This notebook followed a nanobody built against single-stranded DNA-binding protein, which coats exposed single strands of DNA in cells. Every structure and every outcome below was computed by a structure prediction model, and none has been confirmed by experiment.

Target: MSTIKNHVQLIGNVGQKPIITNLENDKKVARLSLATNENYKNNKGEKQTDTNWHSIVAWGKIEGIIEEFVYQGKKIGIAGKLKTRNYESKGGEKQYVTEIIVNEILLLKGNSNK
Starting nanobody: EVQLVESGGGLVQPGGSLRLSCAASGRTDGVYKMGWYRQAPGKGRELVAGIRSSGRVTGYADSVKGRFTISRDNAKNTLYLQMNSLRPEDTAVYYCAFEKLRDYGDYYVVDDYWGQGTLVTVSS

Residues were numbered sequentially along each chain as shown, not by an antibody scheme. The starting design leaned mostly on its third loop, CDR3. There, Tyr107 lay against target Leu106 and Leu108, while Tyr108 covered target Leu107 and Lys109 and shared a backbone-to-backbone hydrogen bond with Leu107. Gly105 and Asp106 each made a backbone hydrogen bond to target Lys109, and Asp103 formed a salt bridge with that same lysine. Further along the loop, Val110 nestled against target Ile65 and Phe69, Leu101 also met Phe69, and Asp112 paired with target Lys61. From the other loops, Tyr32 in CDR1 covered target Glu68 and Phe69, and Arg52 in CDR2 formed a salt bridge with Glu68. One feature looked awkward: framework Asp62 sat close to target Asp26, and both carry a negative charge.

The first mutant carried p.Leu101Val + p.Asp106Gln, both in CDR3. The modelled interface deteriorated, so the starting design remained the best design so far. Val101 still touched target Phe69, as Leu101 had, and Gln106 kept the backbone hydrogen bond to target Lys109. Tyr108 even gained a hydrogen bond to target Lys74. The contacts therefore did not explain the loss; the smaller side chain at 101 may have filled the space beside Phe69 less well.

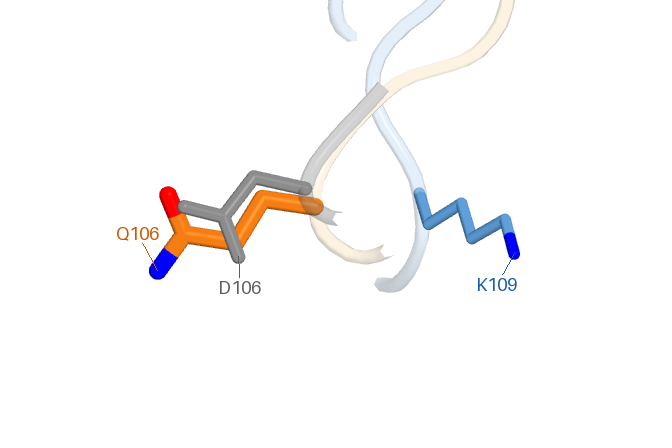
Close-up of p.Asp106Gln beside target Lys109, with the old side chain in gray, the new one in orange and the target's residue in blue. Only one of the repeated predictions is pictured each time, with dashes for its possible hydrogen bonds; the discussion ignores those that don't recur across predictions.

Next came p.Tyr32Trp in CDR1 + p.Asp112Gln near the end of CDR3. Predicted affinity was lower, and the best design so far was left unchanged. Trp32 kept the contacts of Tyr32 with target Glu68 and Phe69 and added Ile65. Gln112, however, made only a marginal contact with target Lys61, where Asp112 had held a salt bridge, and Val110 lost its contact with Phe69. Glutamine is neutral and cannot replace that charge pairing, which probably contributed, though the pair did not separate the two effects.

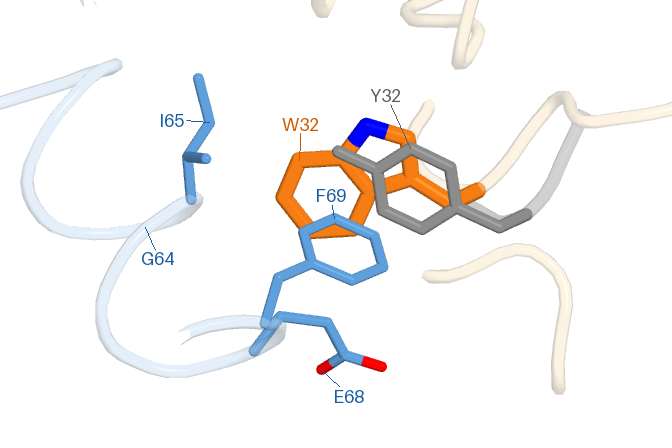
Close-up of p.Tyr32Trp with target Gly64, Ile65, Glu68 and Phe69.

A third mutant combined p.Tyr108Phe + p.Val110Ile, two conservative mutations in CDR3. Together they were computed to be unfavorable and were not carried forward. Before the change, Tyr108 covered target Leu107 and Lys109 and Val110 sat against Ile65 and Phe69. Afterwards the model could not place either new side chain reliably, so its contacts could not be read. Phenylalanine differs from tyrosine only in lacking the hydroxyl, and isoleucine is only slightly larger than valine; which of these mattered remained open.

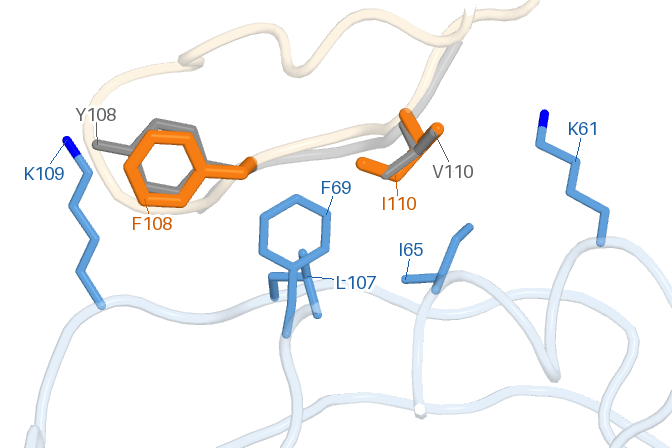
Close-up of p.Tyr108Phe + p.Val110Ile with target Lys61, Ile65, Phe69, Leu107 and Lys109.

The same loop was then changed by p.Asp106Pro + p.Tyr108Leu. This mutant was predicted to impair binding, and the best design so far stood. Both positions kept their backbone hydrogen bonds, residue 106 to target Lys109 and residue 108 to target Leu107. What changed was the side-chain contact: Leu108 still touched Lys109 but no longer covered Leu107, and Val110 lost Phe69. Leucine lacks tyrosine's broad aromatic ring, a plausible reason for the thinner contact.

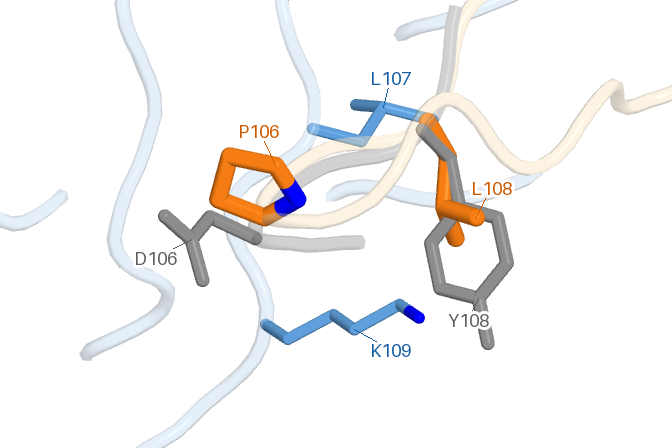
Close-up of p.Asp106Pro + p.Tyr108Leu with target Leu107 and Lys109.

In the following mutant, p.Val110Ile returned, this time with p.Asp112Asn. Predicted affinity fell sharply, and neither mutation was kept. Val110 had rested on target Ile65 and Phe69, and Asp112 had formed its salt bridge with target Lys61. Neither replacement was positioned with any certainty. Asparagine is close to aspartate in size but carries no charge, so the loss of attraction to Lys61 may have been part of the cost; the isoleucine could not be ruled out as another part.

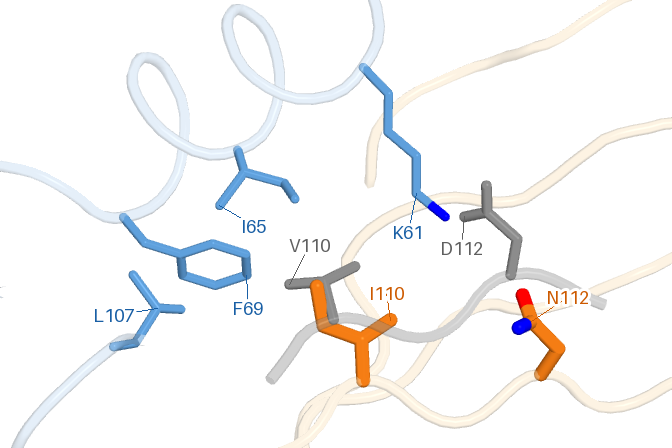
Close-up of p.Val110Ile + p.Asp112Asn with target Lys61, Ile65, Phe69 and Leu107.

Another CDR3 pair was p.Tyr107Glu + p.Val110Ala. The modelled interface deteriorated badly, and the best design so far was retained. Tyr107 had lain against target Leu106 and Leu108, two greasy side chains, while Val110 had occupied the area near Ile65 and Phe69. The model gave no dependable position for Glu107 or Ala110. A charged glutamate is a poor match for a pair of leucines, which may explain some of the large loss, although alanine also removed bulk at 110.

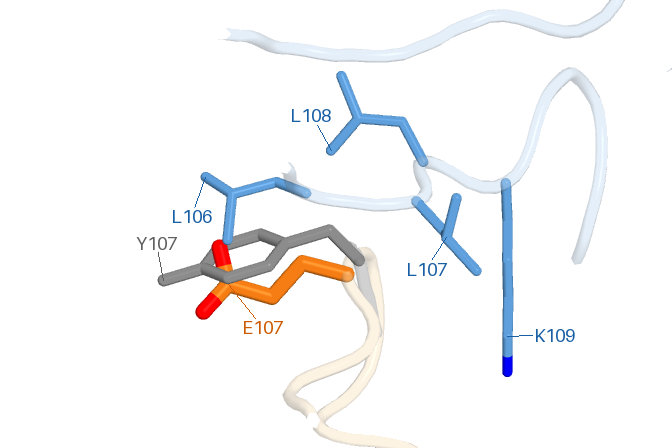
Close-up of p.Tyr107Glu with target Leu106, Leu107, Leu108 and Lys109.

With p.Asp103Gly + p.Tyr107Met, position 107 received a nonpolar side chain instead, and position 103 lost its side chain altogether. The combination was computed to be strongly unfavorable and went no further. In the best design so far, Asp103 formed a salt bridge with target Lys109 and Tyr107 covered Leu106 and Leu108. Neither new residue was placed reliably. Glycine has no charge to offer Lys109, a likely contributor, but the separate effect of methionine remained unknown.

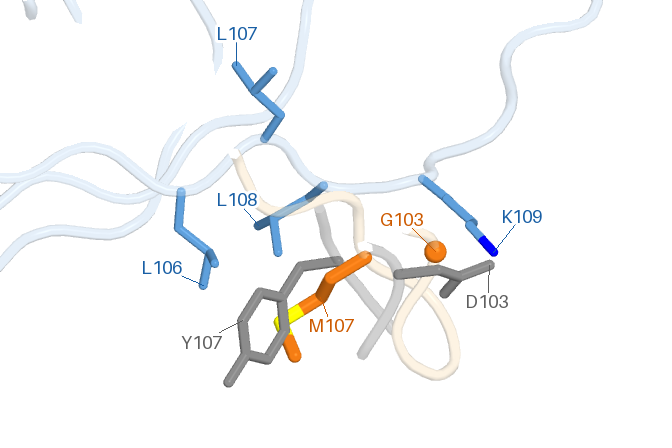
Close-up of p.Asp103Gly + p.Tyr107Met with target Leu106, Leu107, Leu108 and Lys109.

The next mutant carried a single mutation, p.Val110Tyr. Predicted affinity was much lower, and valine stayed in the best design so far. Because nothing else was altered, the loss could be assigned to this position. Val110 had fitted against target Ile65 and Phe69; the model found no trustworthy placement for Tyr110. Tyrosine is far bulkier than valine and adds a polar hydroxyl, so it was probably too large for the space available there.

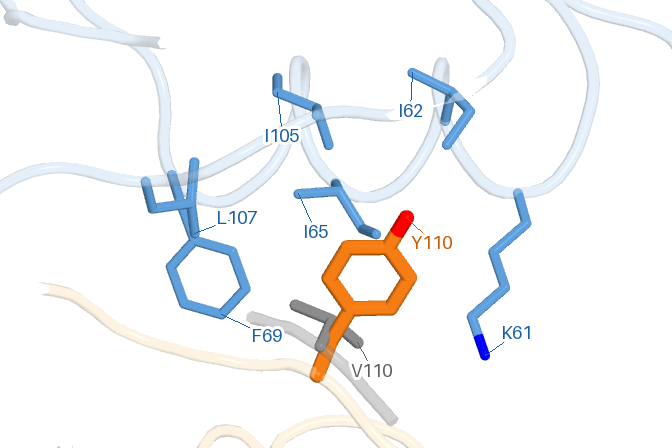
Close-up of p.Val110Tyr with target Lys61, Ile62, Ile65, Phe69, Ile105 and Leu107.

Then p.Tyr32Phe in CDR1 was paired with p.Tyr107Ser in CDR3. The mutant was predicted to impair binding, leaving the best design so far in place. Phe32 held on to target Phe69 but lost the contact with Glu68. Ser107 still reached target Leu108 but no longer Leu106, and Val110 also came away from Phe69. Serine is small and polar, so it could cover the leucines less fully than tyrosine had; the share owed to Phe32 could not be separated.

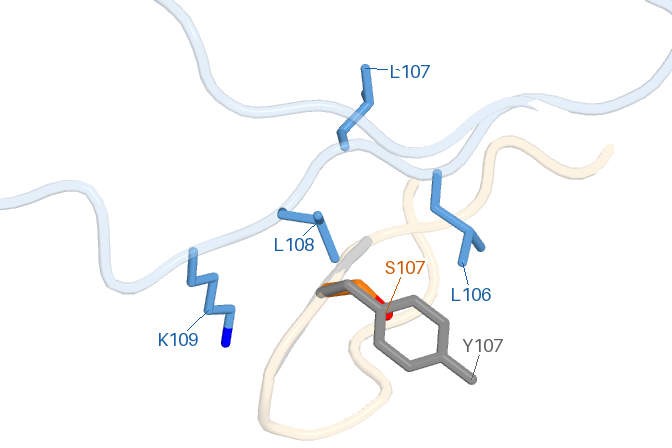
Close-up of p.Tyr107Ser with target Leu106, Leu107, Leu108 and Lys109.

A further pair in CDR3 was p.Leu101Ile + p.Val110Phe. Predicted affinity was lower here too, and the best design so far did not change. Yet the contacts looked richer. Ile101 still met target Phe69, and Phe110 kept Ile65 and Phe69 while adding Leu107. Elsewhere, Arg52 gained a salt bridge with target Glu67, Tyr60 a backbone hydrogen bond to Asp26, and Asp62 a contact with Asn25. These gains did not explain the result, a reminder that more contacts need not mean a better predicted interface.

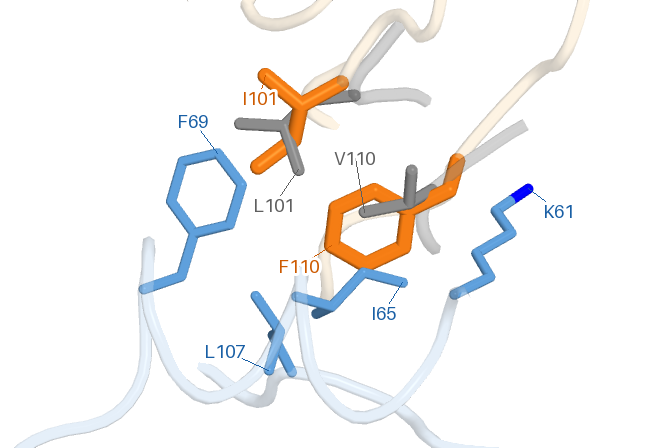
Close-up of p.Leu101Ile + p.Val110Phe with target Lys61, Ile65, Phe69 and Leu107.

Position 110 was changed again in p.Tyr108Leu + p.Val110Asp. The modelled interface became much worse, and both original residues were kept. Tyr108 had covered target Leu107 and Lys109, and Val110 had lain against Ile65 and Phe69; the model could not settle either replacement. Aspartate puts a negative charge where the neighbours are an isoleucine and a phenylalanine, a likely mismatch, though Leu108 may have added to the damage.

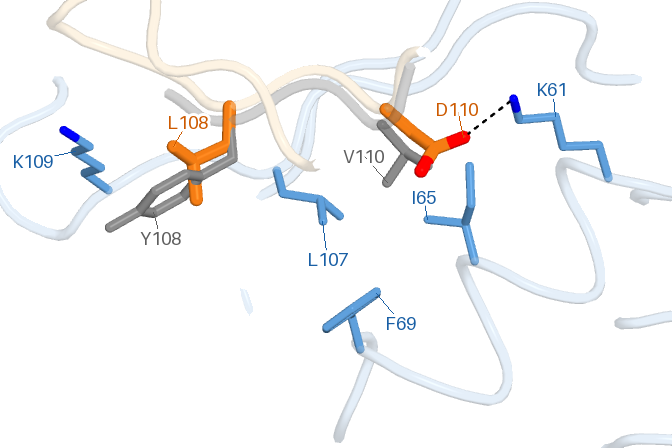
Close-up of p.Tyr108Leu + p.Val110Asp with target Lys61, Ile65, Phe69, Leu107 and Lys109.

Two neighbouring stretches of CDR3 were altered by p.Asp106Leu + p.Val109Lys. The mutant was predicted to improve binding, and it became the best design so far. Asp106 had made a backbone hydrogen bond to target Lys109; Leu106 now made only faint contact with target Leu108 and Lys109. At 109, valine had scarcely met target Leu106, whereas the binder's new Lys109 lay against it and formed a salt bridge with target Glu104. That pairing of opposite charges probably helped, but the contribution of Leu106 was not isolated.

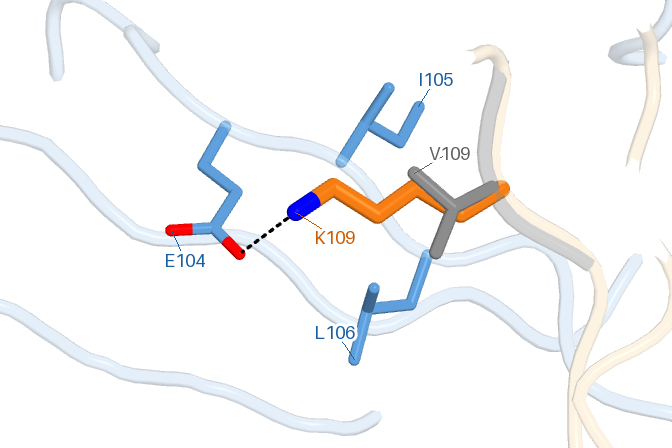
Close-up of p.Val109Lys with target Glu104, Ile105 and Leu106.

On this new background, p.Gly105Val was tested alone. It was computed to be unfavorable, so Gly105 remained. The backbone hydrogen bond from residue 105 to target Lys109 survived the change, which means the listed contacts did not account for the loss. Glycine has no side chain, and valine brings a branched one; the added bulk may have strained this tightly used part of the loop.

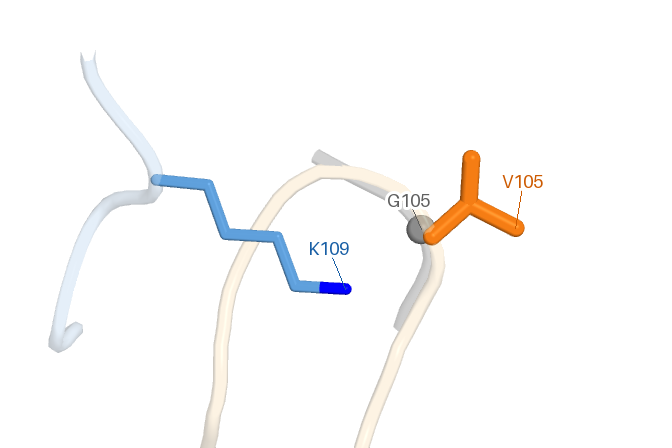
Close-up of p.Gly105Val with target Lys109.

Another single mutation followed, p.Tyr108Ile. Predicted affinity fell, and the best design so far kept its tyrosine. Ile108 preserved both the backbone hydrogen bond to target Leu107 and the side-chain contacts with Leu107 and Lys109. On paper nothing was lost, so the contact list was silent about the cause. Isoleucine has neither the aromatic ring nor the hydroxyl of tyrosine, and the quality of the contact may have suffered for it.

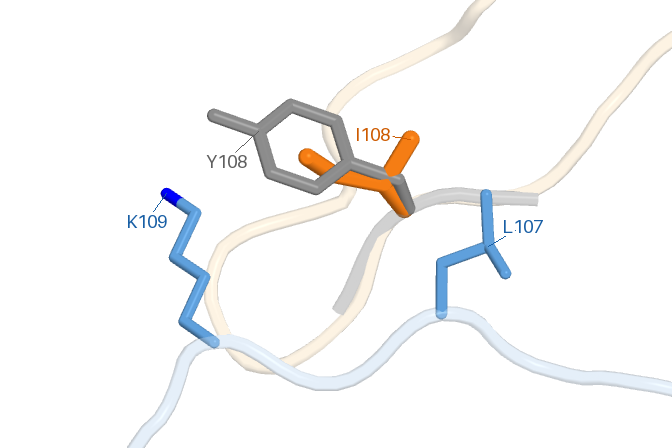
Close-up of p.Tyr108Ile with target Leu107 and Lys109.

Two positively charged residues were then exchanged for one another's type: p.Lys33Arg in CDR1 + p.Arg52Lys in CDR2. The modelled interface improved, and both mutations were carried forward in the best design so far. Lys33 had made no steady contact with the target, but the side chain of Arg33 formed a hydrogen bond to the backbone of target Lys61. Lys52 retained the salt bridge that Arg52 had made with target Glu68. Asp62 was no longer close to target Asp26, while Val110 lost its contact with Phe69. The new hydrogen bond was a plausible source of the gain, although the two mutations were never separated.

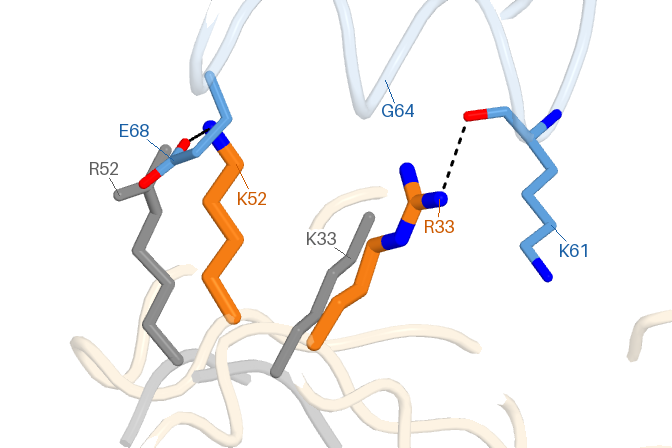
Close-up of p.Lys33Arg + p.Arg52Lys with target Lys61, Gly64 and Glu68.

The mutant p.Lys52Arg + p.Lys109Thr restored the earlier arginine at 52 and replaced the newer lysine at 109. Predicted affinity dropped steeply, and the best design so far kept both lysines. Lys52 had paired with target Glu68, and the binder's Lys109 had paired with target Glu104 while touching Leu106. Neither replacement could be located with confidence. Threonine is shorter and uncharged, so it could not supply the attraction to Glu104; how much Arg52 mattered was unclear.

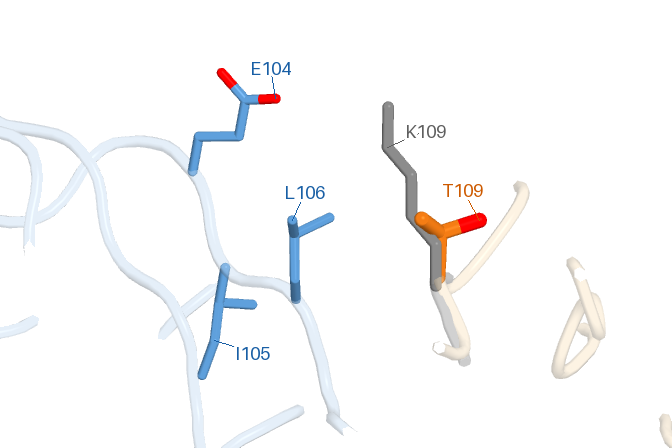
Close-up of p.Lys109Thr with target Glu104, Ile105 and Leu106.

Tryptophan was introduced again in CDR1, now by itself, as p.Tyr32Trp. This time the mutation was predicted to improve binding, and it joined the best design so far. Tyr32 had covered target Glu68 and Phe69; Trp32 covered those two and also reached Gly64 and Ile65. The binder's Lys109 lost its salt bridge with target Glu104, yet the overall prediction still rose. Tryptophan's larger aromatic surface probably suited this mostly nonpolar patch. The earlier loss alongside p.Asp112Gln therefore seemed more likely to stem from position 112, though the background had changed in between.

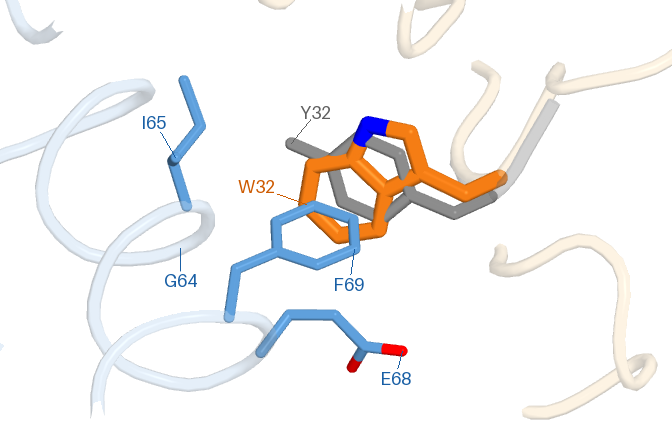
Close-up of p.Tyr32Trp, made in the updated design, with target Gly64, Ile65, Glu68 and Phe69.

The mutant p.Trp32Tyr + p.Leu106Asp put the starting residues back at both positions. It was computed to be unfavorable, and the best design so far was kept. Tyr32 again touched target Glu68 and Phe69 but gave up Gly64 and Ile65. Asp106 kept the same backbone hydrogen bond to target Lys109 that Leu106 had made. The smaller ring at 32 was a reasonable explanation, in line with the single mutation just before, while any effect of Asp106 stayed hidden.

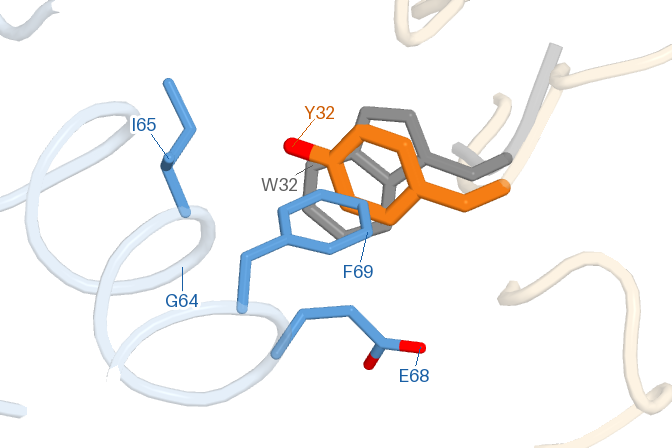
Close-up of p.Trp32Tyr with target Gly64, Ile65, Glu68 and Phe69.

The overall best was thus the design carrying p.Tyr32Trp, p.Lys33Arg, p.Arg52Lys, p.Asp106Leu and p.Val109Lys. Its predicted affinity was much higher than that of the starting design, and the model placed its interface with confidence.

Final nanobody: EVQLVESGGGLVQPGGSLRLSCAASGRTDGVWRMGWYRQAPGKGRELVAGIKSSGRVTGYADSVKGRFTISRDNAKNTLYLQMNSLRPEDTAVYYCAFEKLRDYGLYYKVDDYWGQGTLVTVSS

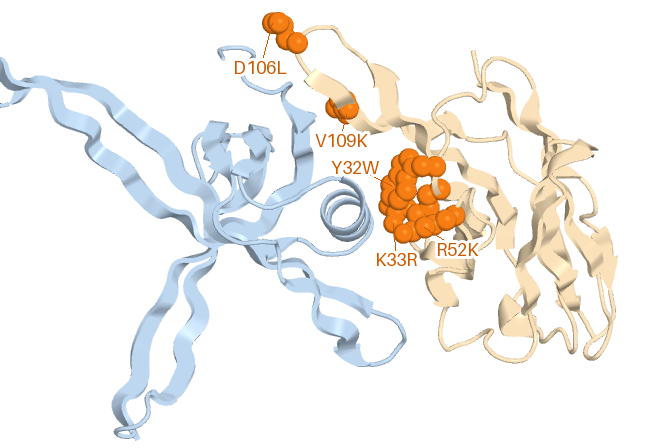
The whole final complex, with the target in pale blue, the binder in pale orange and the side chains that differ from the start shown as orange spheres.

What the predictions favored was a binder that served two neighbouring surfaces of this target. On the helical surface around Gly64, Ile65, Glu68 and Phe69, position 32 favored a large aromatic side chain, with tryptophan ahead of tyrosine. Arginine at 33 and lysine at 52 worked as a pair, reaching the Lys61 backbone and the Glu68 charge. Position 110 favored valine: tyrosine alone was strongly unfavorable, and isoleucine, alanine, phenylalanine and aspartate all appeared in losing pairs. Leucine at 101 was also best kept, though its replacements were only tested in company.

Along target residues 104 to 109, tyrosine was favored at 107 and 108. The evidence was firmer at 108, where isoleucine failed alone, than at 107, where every replacement came with a partner. Gly105 was best left without a side chain. Leucine at 106 and lysine at 109 entered together, so their shares remained uncertain; the lysine offered a positive charge near target Glu104. Aspartates at 103 and 112 suited target Lys109 and Lys61, and their neutral replacements came only in losing pairs.

The changes to avoid were therefore bulk at 105, a large aromatic at 110, and, more tentatively, a charge facing the leucines at 107 or the loss of a charge that already had a partner. Keeping a listed contact was no guarantee of a good prediction, as Gly105 and Tyr108 both showed.